# Mutating a minibinder against a bacterial protein

The target is a bacterial endonuclease/exonuclease/phosphatase domain-containing protein.

Target sequence: MGAAWPSIRRSWGEYGVCARKAEDLSFVTLSVLTQNLWHDMGPWPERAKLLRQWLGSLSPDLIGFQEVLCGPERDLAAELLEDAGYHLEFAPAMRFWNDPRLEFGNSVASRWPILARESIPLPHGADGERRSALCVTVDAPVGPVSLTCTHLNWKFQHGEIRERQVVALADLVLRRRPKGGFPPLLVGDFNAEPDSAEIRFLTGLASLGGRSVYFHDSWRVAGARRANPEAGFTWCNRNVYARANLEPDRRIDYIFTGFPKRDGVGLVETCRVVCDGSENGVWPSDHFGVYAELRTTPL

Starting minibinder sequence: MTLEVLVKFKGKLYDALVRIEDGTYHIVMYDGNTSVALVTYSDGKIKPFIDIDENIREVIEFMLEALEEFLS

Here is the predicted structure of the unmutated complex.
Amino acid sequence: MGAAWPSIRRSWGEYGVCARKAEDLSFVTLSVLTQNLWHDMGPWPERAKLLRQWLGSLSPDLIGFQEVLCGPERDLAAELLEDAGYHLEFAPAMRFWNDPRLEFGNSVASRWPILARESIPLPHGADGERRSALCVTVDAPVGPVSLTCTHLNWKFQHGEIRERQVVALADLVLRRRPKGGFPPLLVGDFNAEPDSAEIRFLTGLASLGGRSVYFHDSWRVAGARRANPEAGFTWCNRNVYARANLEPDRRIDYIFTGFPKRDGVGLVETCRVVCDGSENGVWPSDHFGVYAELRTTPL
Amino acid sequence: MTLEVLVKFKGKLYDALVRIEDGTYHIVMYDGNTSVALVTYSDGKIKPFIDIDENIREVIEFMLEALEEFLS
């Protein structure tokens, strides 16, 4: 809380309310959400209702969804965003194993028109698991903005595959980024913790295959204001859908950004875990989501 | 209209994002980075969309009283 907050109800000591209009702030932000949808598992109609409520309250400008099912008569991302005015693109990763009429993959959504897209298959192992990345360029008020959405191999022992995948992702992001403009965004379910080789590569702490890159991890950049260190778990045993898998708590969903411009445009202002509450035992997904706000005006 | 709100209640600080549209308040409330409430408020009634603790309902009511005075 760097800027002054006008008080609208004061009491001494233990009580108070301060509020400010977002439109009256000295800066305007661009908001982005990443959310693994968990395809159609569990009680989808009830989960979708909760997801829509979060989406309505957060009202993100840009969205990356993973584990989307899309086919001739079904599109989970379109179901969630119906009547909300988003431009929507889908890229498959593989045929859905429970219904071959559907594809399983990633979607991006934007409040602004999508000018271009590119999707790539990601490196894979010998098994049947296939993953992809979808990159779009959107016509945002701040200028062209690229958003890449992905979902990496999930198994704990697939680190070597994920390492090859993040190298391919970095190449895609850097090739497609608008030159000299708003920093590129890379979001999704990386199935990898912050200290893994694949995430350390993305945050500049390690090289892979003779390559070095750097992206801001929005959770870490925004984290300086937290009263206590928080891990930011997105796979969390508080969530009964995740707990059923007997896995440790992990932060595996990320919003990465390119380095902000010298004047502060593209700086991460906030980063929060979202879609992290339940109603009567129903959770939005087996993953929590990540939501970030990035500065669009100079400091 | 969107409001960023800080609420201190019994010495504890909460954040909220409050979007007001057609007389309905759409509220997400945080304790640190944990969402503790997702509610709508209209016609004097709070409708929760996730389970909320009794104390959190009190925090929301305190915030809403102040916001209604601010916006009237």

All structures and binding outcomes here are predictions, with no experimental measurements behind them.

## The binder's loops

The first step combines K10Y and N33H. Binder Lys10 touches target Tyr15 and shares a backbone hydrogen bond with target Glu14, while binder Asn33 rests against target Trp219 and Arg226. In terms of predicted binding, the pair is a setback from the starting design. Tyr10 keeps the same contacts, and His33 trades target Arg226 for Glu230. The rings seem to add little, though either could be responsible.

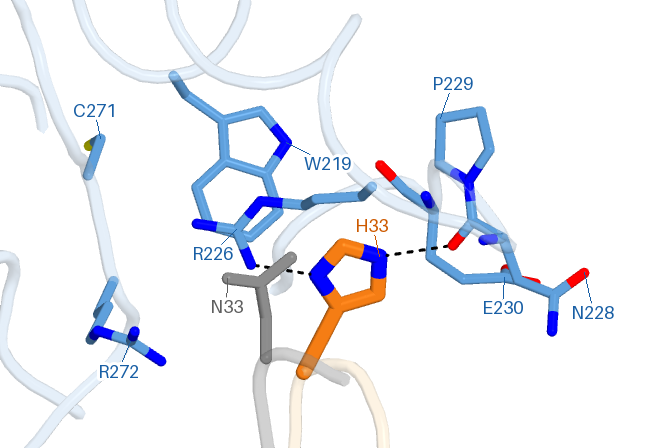
N33H, with the old side chain in gray, the new in orange, and target residues including Trp219, Arg226 and Glu230 in blue. These views use one predicted model apiece and draw its polar contacts as dashes; the text goes by what most predictions agree on, which may be fewer bonds.

Binder Ile50 lies against target Trp54, Gly277 and Ser278. Consider I50V, which is predicted to worsen binding greatly. No reliable bound structure emerges. Valine is one carbon smaller, so it may cover the tryptophan ring less well.

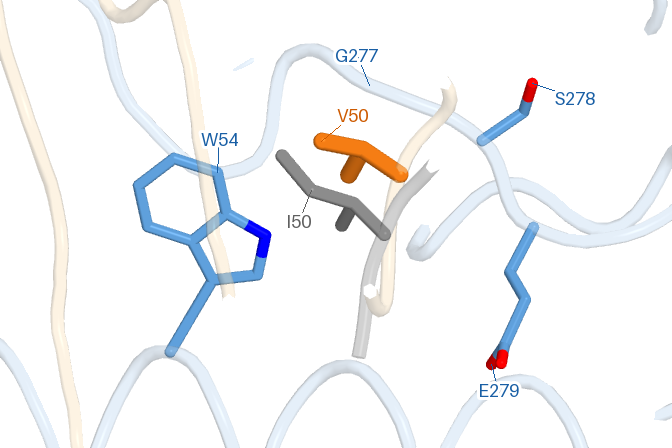
I50V beside target Trp54, Gly277 and Ser278.

Next door, D51E alters binder Asp51, which touches target Glu279 and hydrogen-bonds to the backbone at target Ser278 and Asn280. Modelled binding deteriorates versus the best design so far. Glu51 keeps only the backbone bond to Ser278, suggesting that the longer side chain carries its carboxylate out of position.

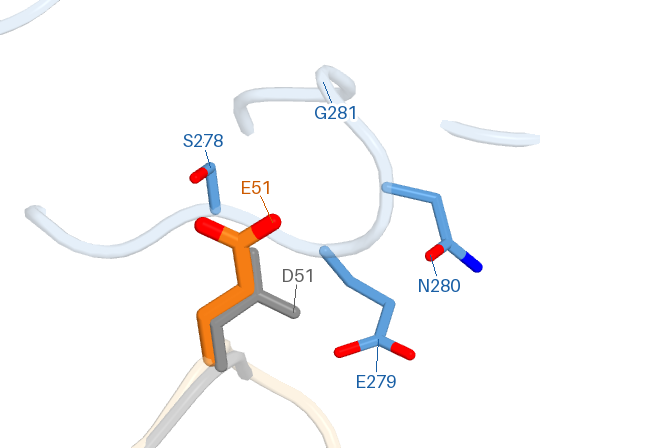
D51E beside target Ser278, Glu279 and Asn280.

## The first strand and its neighbors

This step pairs E4F with F62L. Binder Glu4 touches target Trp5, forms a salt bridge and a backbone bond with target Arg20, and sits near the target's like-charged Glu293. Phe62, on the binder's helix, covers target Arg9, Tyr15, Gly16 and Val17. The variant is expected to bind less avidly than the best design so far. Phe4 keeps the backbone bond and meets target Ala22 and Leu25, while Leu62 retains only Tyr15 and Val17. The lost salt bridge or the reduced helix contact could explain the decline.

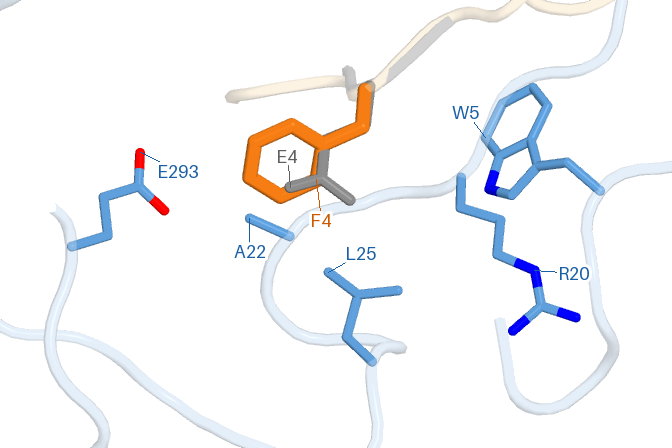
E4F among target Trp5, Arg20, Ala22 and Leu25.

F9I and K10V change binder Phe9 and Lys10, both in contact with target Tyr15. Next to the best design so far, this variant is predicted to bind worse. Both new residues still reach Tyr15, but binder Lys8 no longer does, and binder Gly11 loses its backbone bond to target Glu14. Adjacent beta-branched residues may distort the turn leaving the strand.

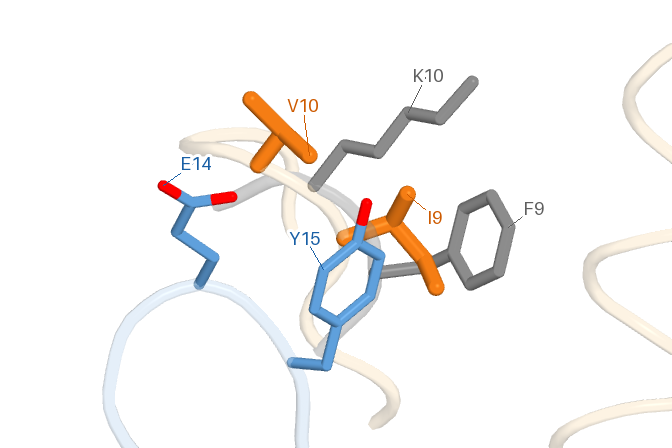
F9I and K10V beside target Glu14 and Tyr15.

## The surfaces around target Trp54 and Lys21

Y30R comes together with I50V. Binder Tyr30 leans on target Arg272, and binder Ile50 on the target's Trp54 patch. Carrying both mutations, the modelled complex appears far less stable than the best design so far. The binder cannot be placed with confidence. Arg30 might repel Arg272, but I50V alone already produces a large loss.

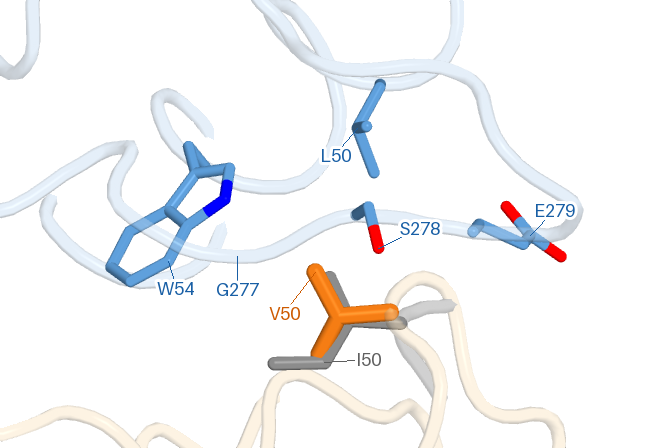
I50V near target Leu50, Trp54 and Ser278.

L3F enlarges binder Leu3, which contacts target Lys21. In terms of predicted binding, it is an improvement, and it is carried forward. Phe3 only grazes target Ala19 and Lys21, so its own contacts do not explain the gain. Elsewhere, binder Thr2 releases target Ala22, binder Glu4 leaves target Glu293 and hydrogen-bonds to target Thr270, binder Leu17 meets target Tyr291, and binder Arg19 bonds to the backbone of target Ser57. The benefit may come from this resettling.

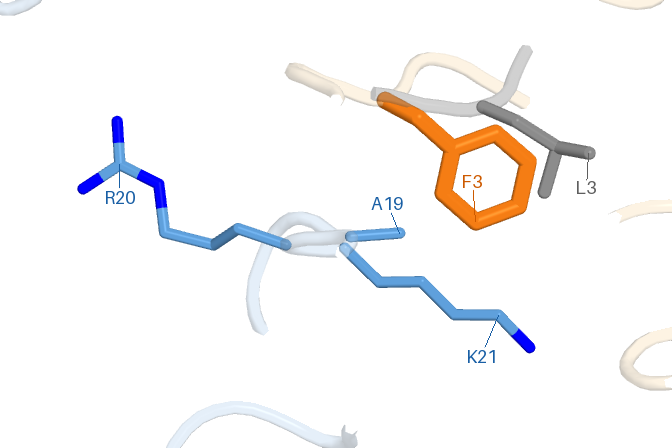
L3F beside target Ala19, Arg20 and Lys21.

On the Phe3 design, binder Lys10 still contacts target Glu14 and Tyr15, and binder Ile50 the target's Trp54 patch. Consider K10N with I50V, which is computed to weaken binding sharply. There is no dependable structure to inspect. Valine is the likelier cause, given its effect alone.

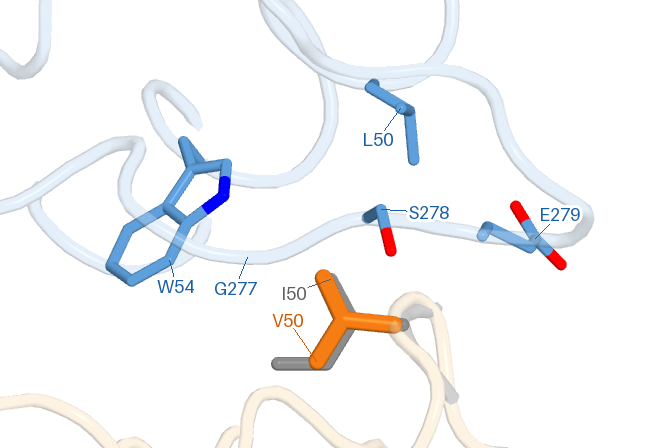
I50V with target Trp54, Gly277 and Glu279.

The next step combines F3L with F49N. Binder Phe3 skims target Ala19 and Lys21, and binder Phe49 rests on target Gln53. Predicted binding deteriorates versus the best design so far. Asn49 keeps the Gln53 contact and adds a hydrogen bond to it. Leu3 returns to Lys21, and the bonds to target Thr270 and Ser57 disappear. Undoing L3F could account for the loss, leaving Asn49's effect uncertain.

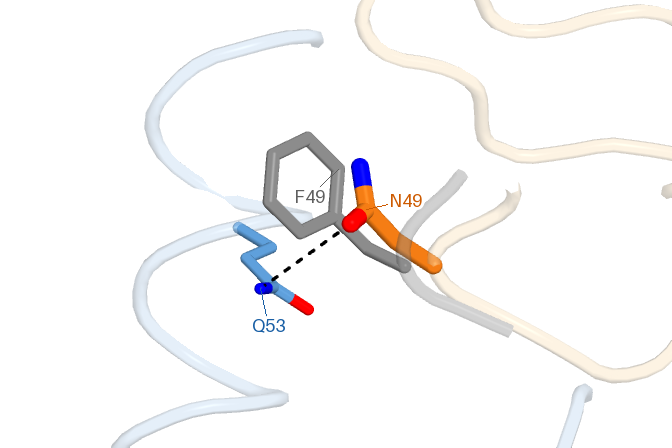
F49N beside target Gln53.

T34E and L38I alter the binder's fourth strand, where Thr34 brushes target Arg238 and Asp276, and binder Leu38 nestles against target Gln53 and Trp54. This binder is expected to bind far less avidly than the best design so far. Its placement is too uncertain to show contacts. Glu34 may repel Asp276, or isoleucine's branching may fit poorly against Trp54.

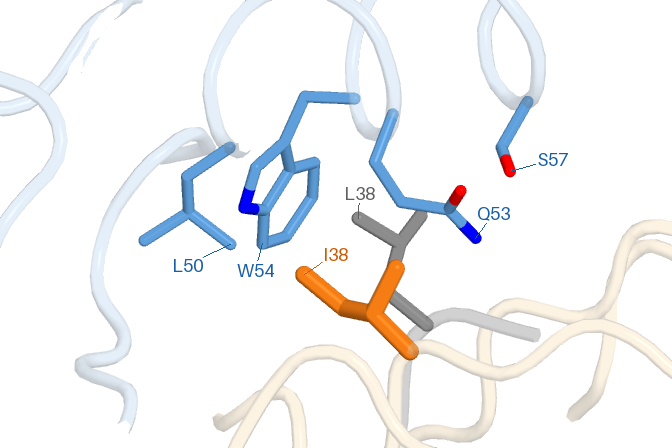
L38I among target Leu50, Gln53, Trp54 and Ser57.

I50V now appears alone on the Phe3 design, trimming the side chain that meets target Trp54, Gly277 and Ser278. Next to the best design so far, the variant is predicted to bind much worse. Again no trustworthy complex forms in the model, so Phe3 apparently cannot make up for the missing carbon.

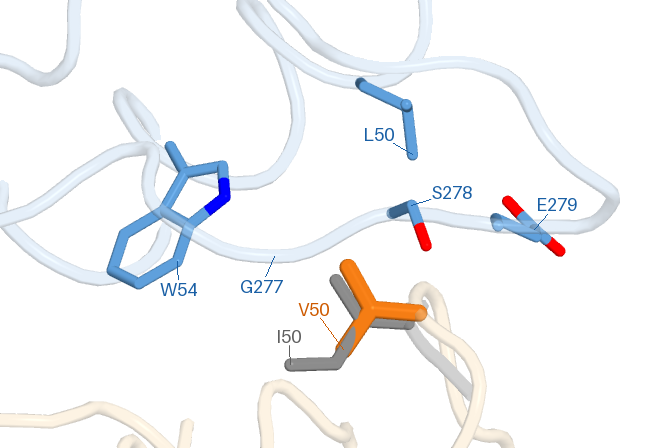
I50V facing target Leu50, Trp54 and Gly277.

## The binder's ends and sheet

F3Q is paired with E69L. Binder Phe3 has only glancing contact with target Ala19 and Lys21, and binder Glu69 has no steady partner in this design. Carrying both mutations, the modelled complex appears more stable than the best design so far, and both are kept. Gln3 lies against target Ala19 and Arg20 and hydrogen-bonds to the Arg20 backbone, although binder Glu4 loses its own backbone bond there. Binder Val5 gains contact with Ala19, while Leu69 scarcely reaches target Arg10. Glutamine's amide plausibly suits the exposed backbone of this target loop.

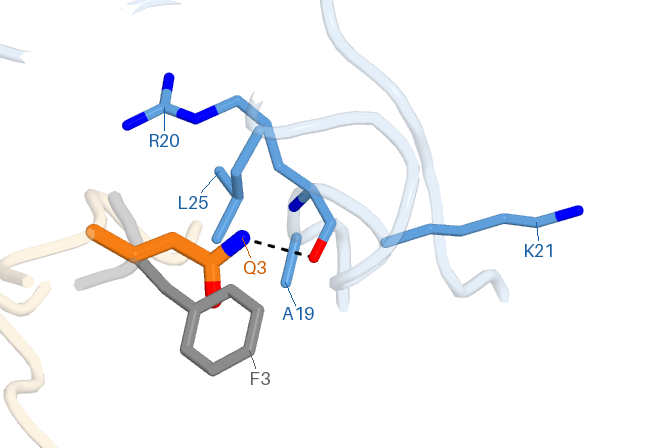
F3Q beside target Ala19, Arg20 and Lys21.

Q3F replaces the binder glutamine that engages target Ala19 and Arg20, leaving binder Leu69 in place. In terms of predicted binding, this is a large step backward. Phe3 hardly contacts either residue, and binder Phe70 loses target Lys21, though binder Glu4 regains its backbone bond. This comparison isolates position 3 and favors glutamine, probably because a phenyl ring cannot replace its hydrogen bond.

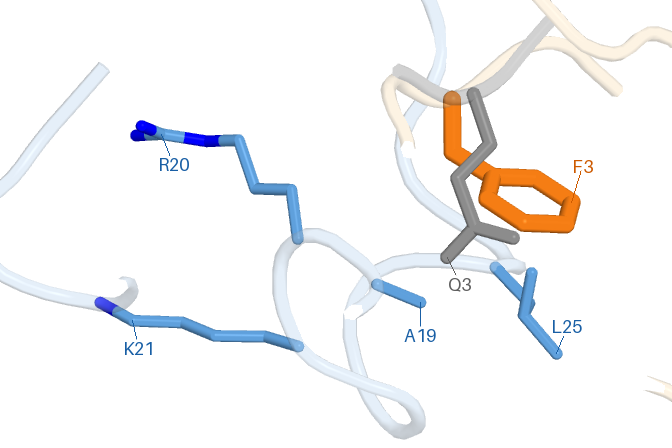
Q3F near target Ala19, Arg20 and Leu25.

K8R and L17S come next. Binder Lys8 runs along target Trp12 through Tyr15 and bonds to the backbone at target Gly13 and Gly16. Binder Leu17 touches target Arg272 and Tyr291. This pair is predicted to worsen binding substantially. Arg8 loses Trp12 and Gly13, Ser17 has no lasting contact, and binder Asp15 loses its salt bridge with Arg272. Arginine's bulkier tip, serine's smaller polar surface, or both may be at fault.

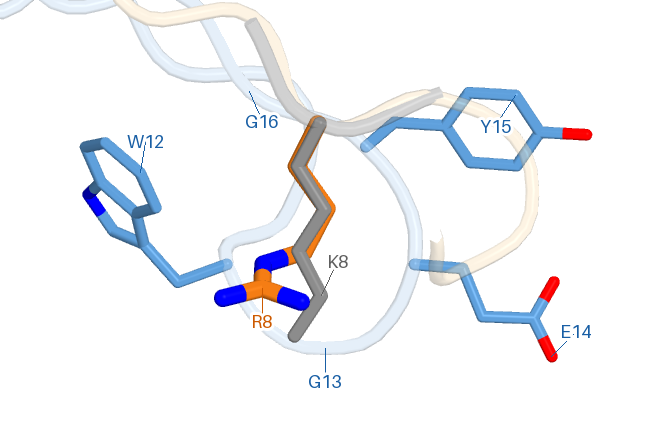
K8R along target Trp12, Gly13, Glu14 and Tyr15.

Q3E and L38A change binder Gln3, beside target Ala19 and Arg20, and binder Leu38, against target Gln53 and Trp54. Computed binding holds about steady versus the best design so far, and neither mutation is kept. Glu3 touches target Lys21 and hydrogen-bonds to its backbone. Ala38 retains only Trp54, which binder Phe49 now reaches and binder Ser35 leaves. Binder Glu4 gains a salt bridge with target Arg20. Both mutations may be tolerated, or their effects may cancel.

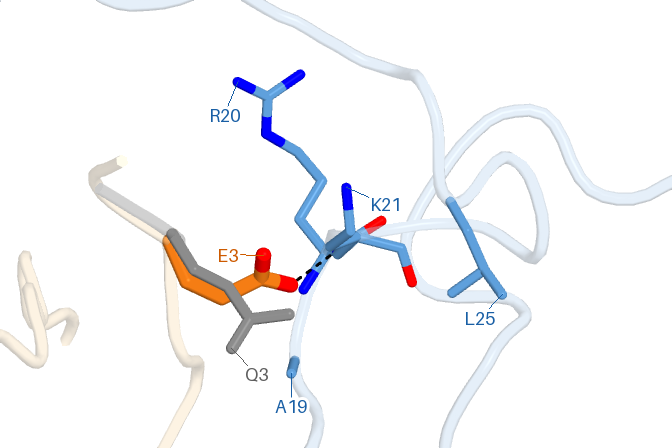
Q3E beside target Ala19, Arg20 and Lys21.

## The whole interface

The best design overall differs from the start by L3Q and E69L. It is predicted to bind far better, with a confidently modelled interface.

Final sequence: MTQEVLVKFKGKLYDALVRIEDGTYHIVMYDGNTSVALVTYSDGKIKPFIDIDENIREVIEFMLEALELFLS

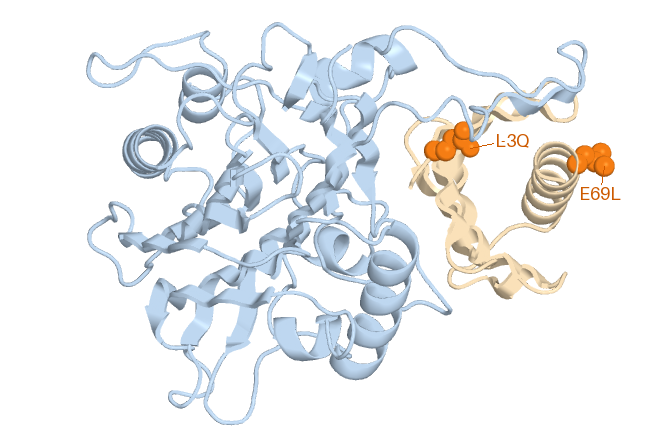
The final complex, with the target in pale blue, the binder in pale orange, and the L3Q and E69L side chains as orange spheres.

The predictions most clearly favor isoleucine at binder position 50, against target Trp54, and a hydrogen-bonding side chain such as glutamine at binder position 3, beside target Arg20. They also prefer the short aspartate at binder position 51, near target Asn280. Binder Leu69 has no demonstrated benefit of its own.

Paired mutations give weaker support for keeping binder Lys8, Phe9 and Phe62 around target Tyr15, hydrophobic binder Leu17 against target Tyr291, and acidic binder Glu4, which ends up forming salt bridges with target Arg225, Arg226 and Arg272. The predictions argue against valine at 50, glutamate at 51 and phenylalanine in place of Gln3: in the binder's loop facing target Ser278, even one carbon more or less is expected to cost binding.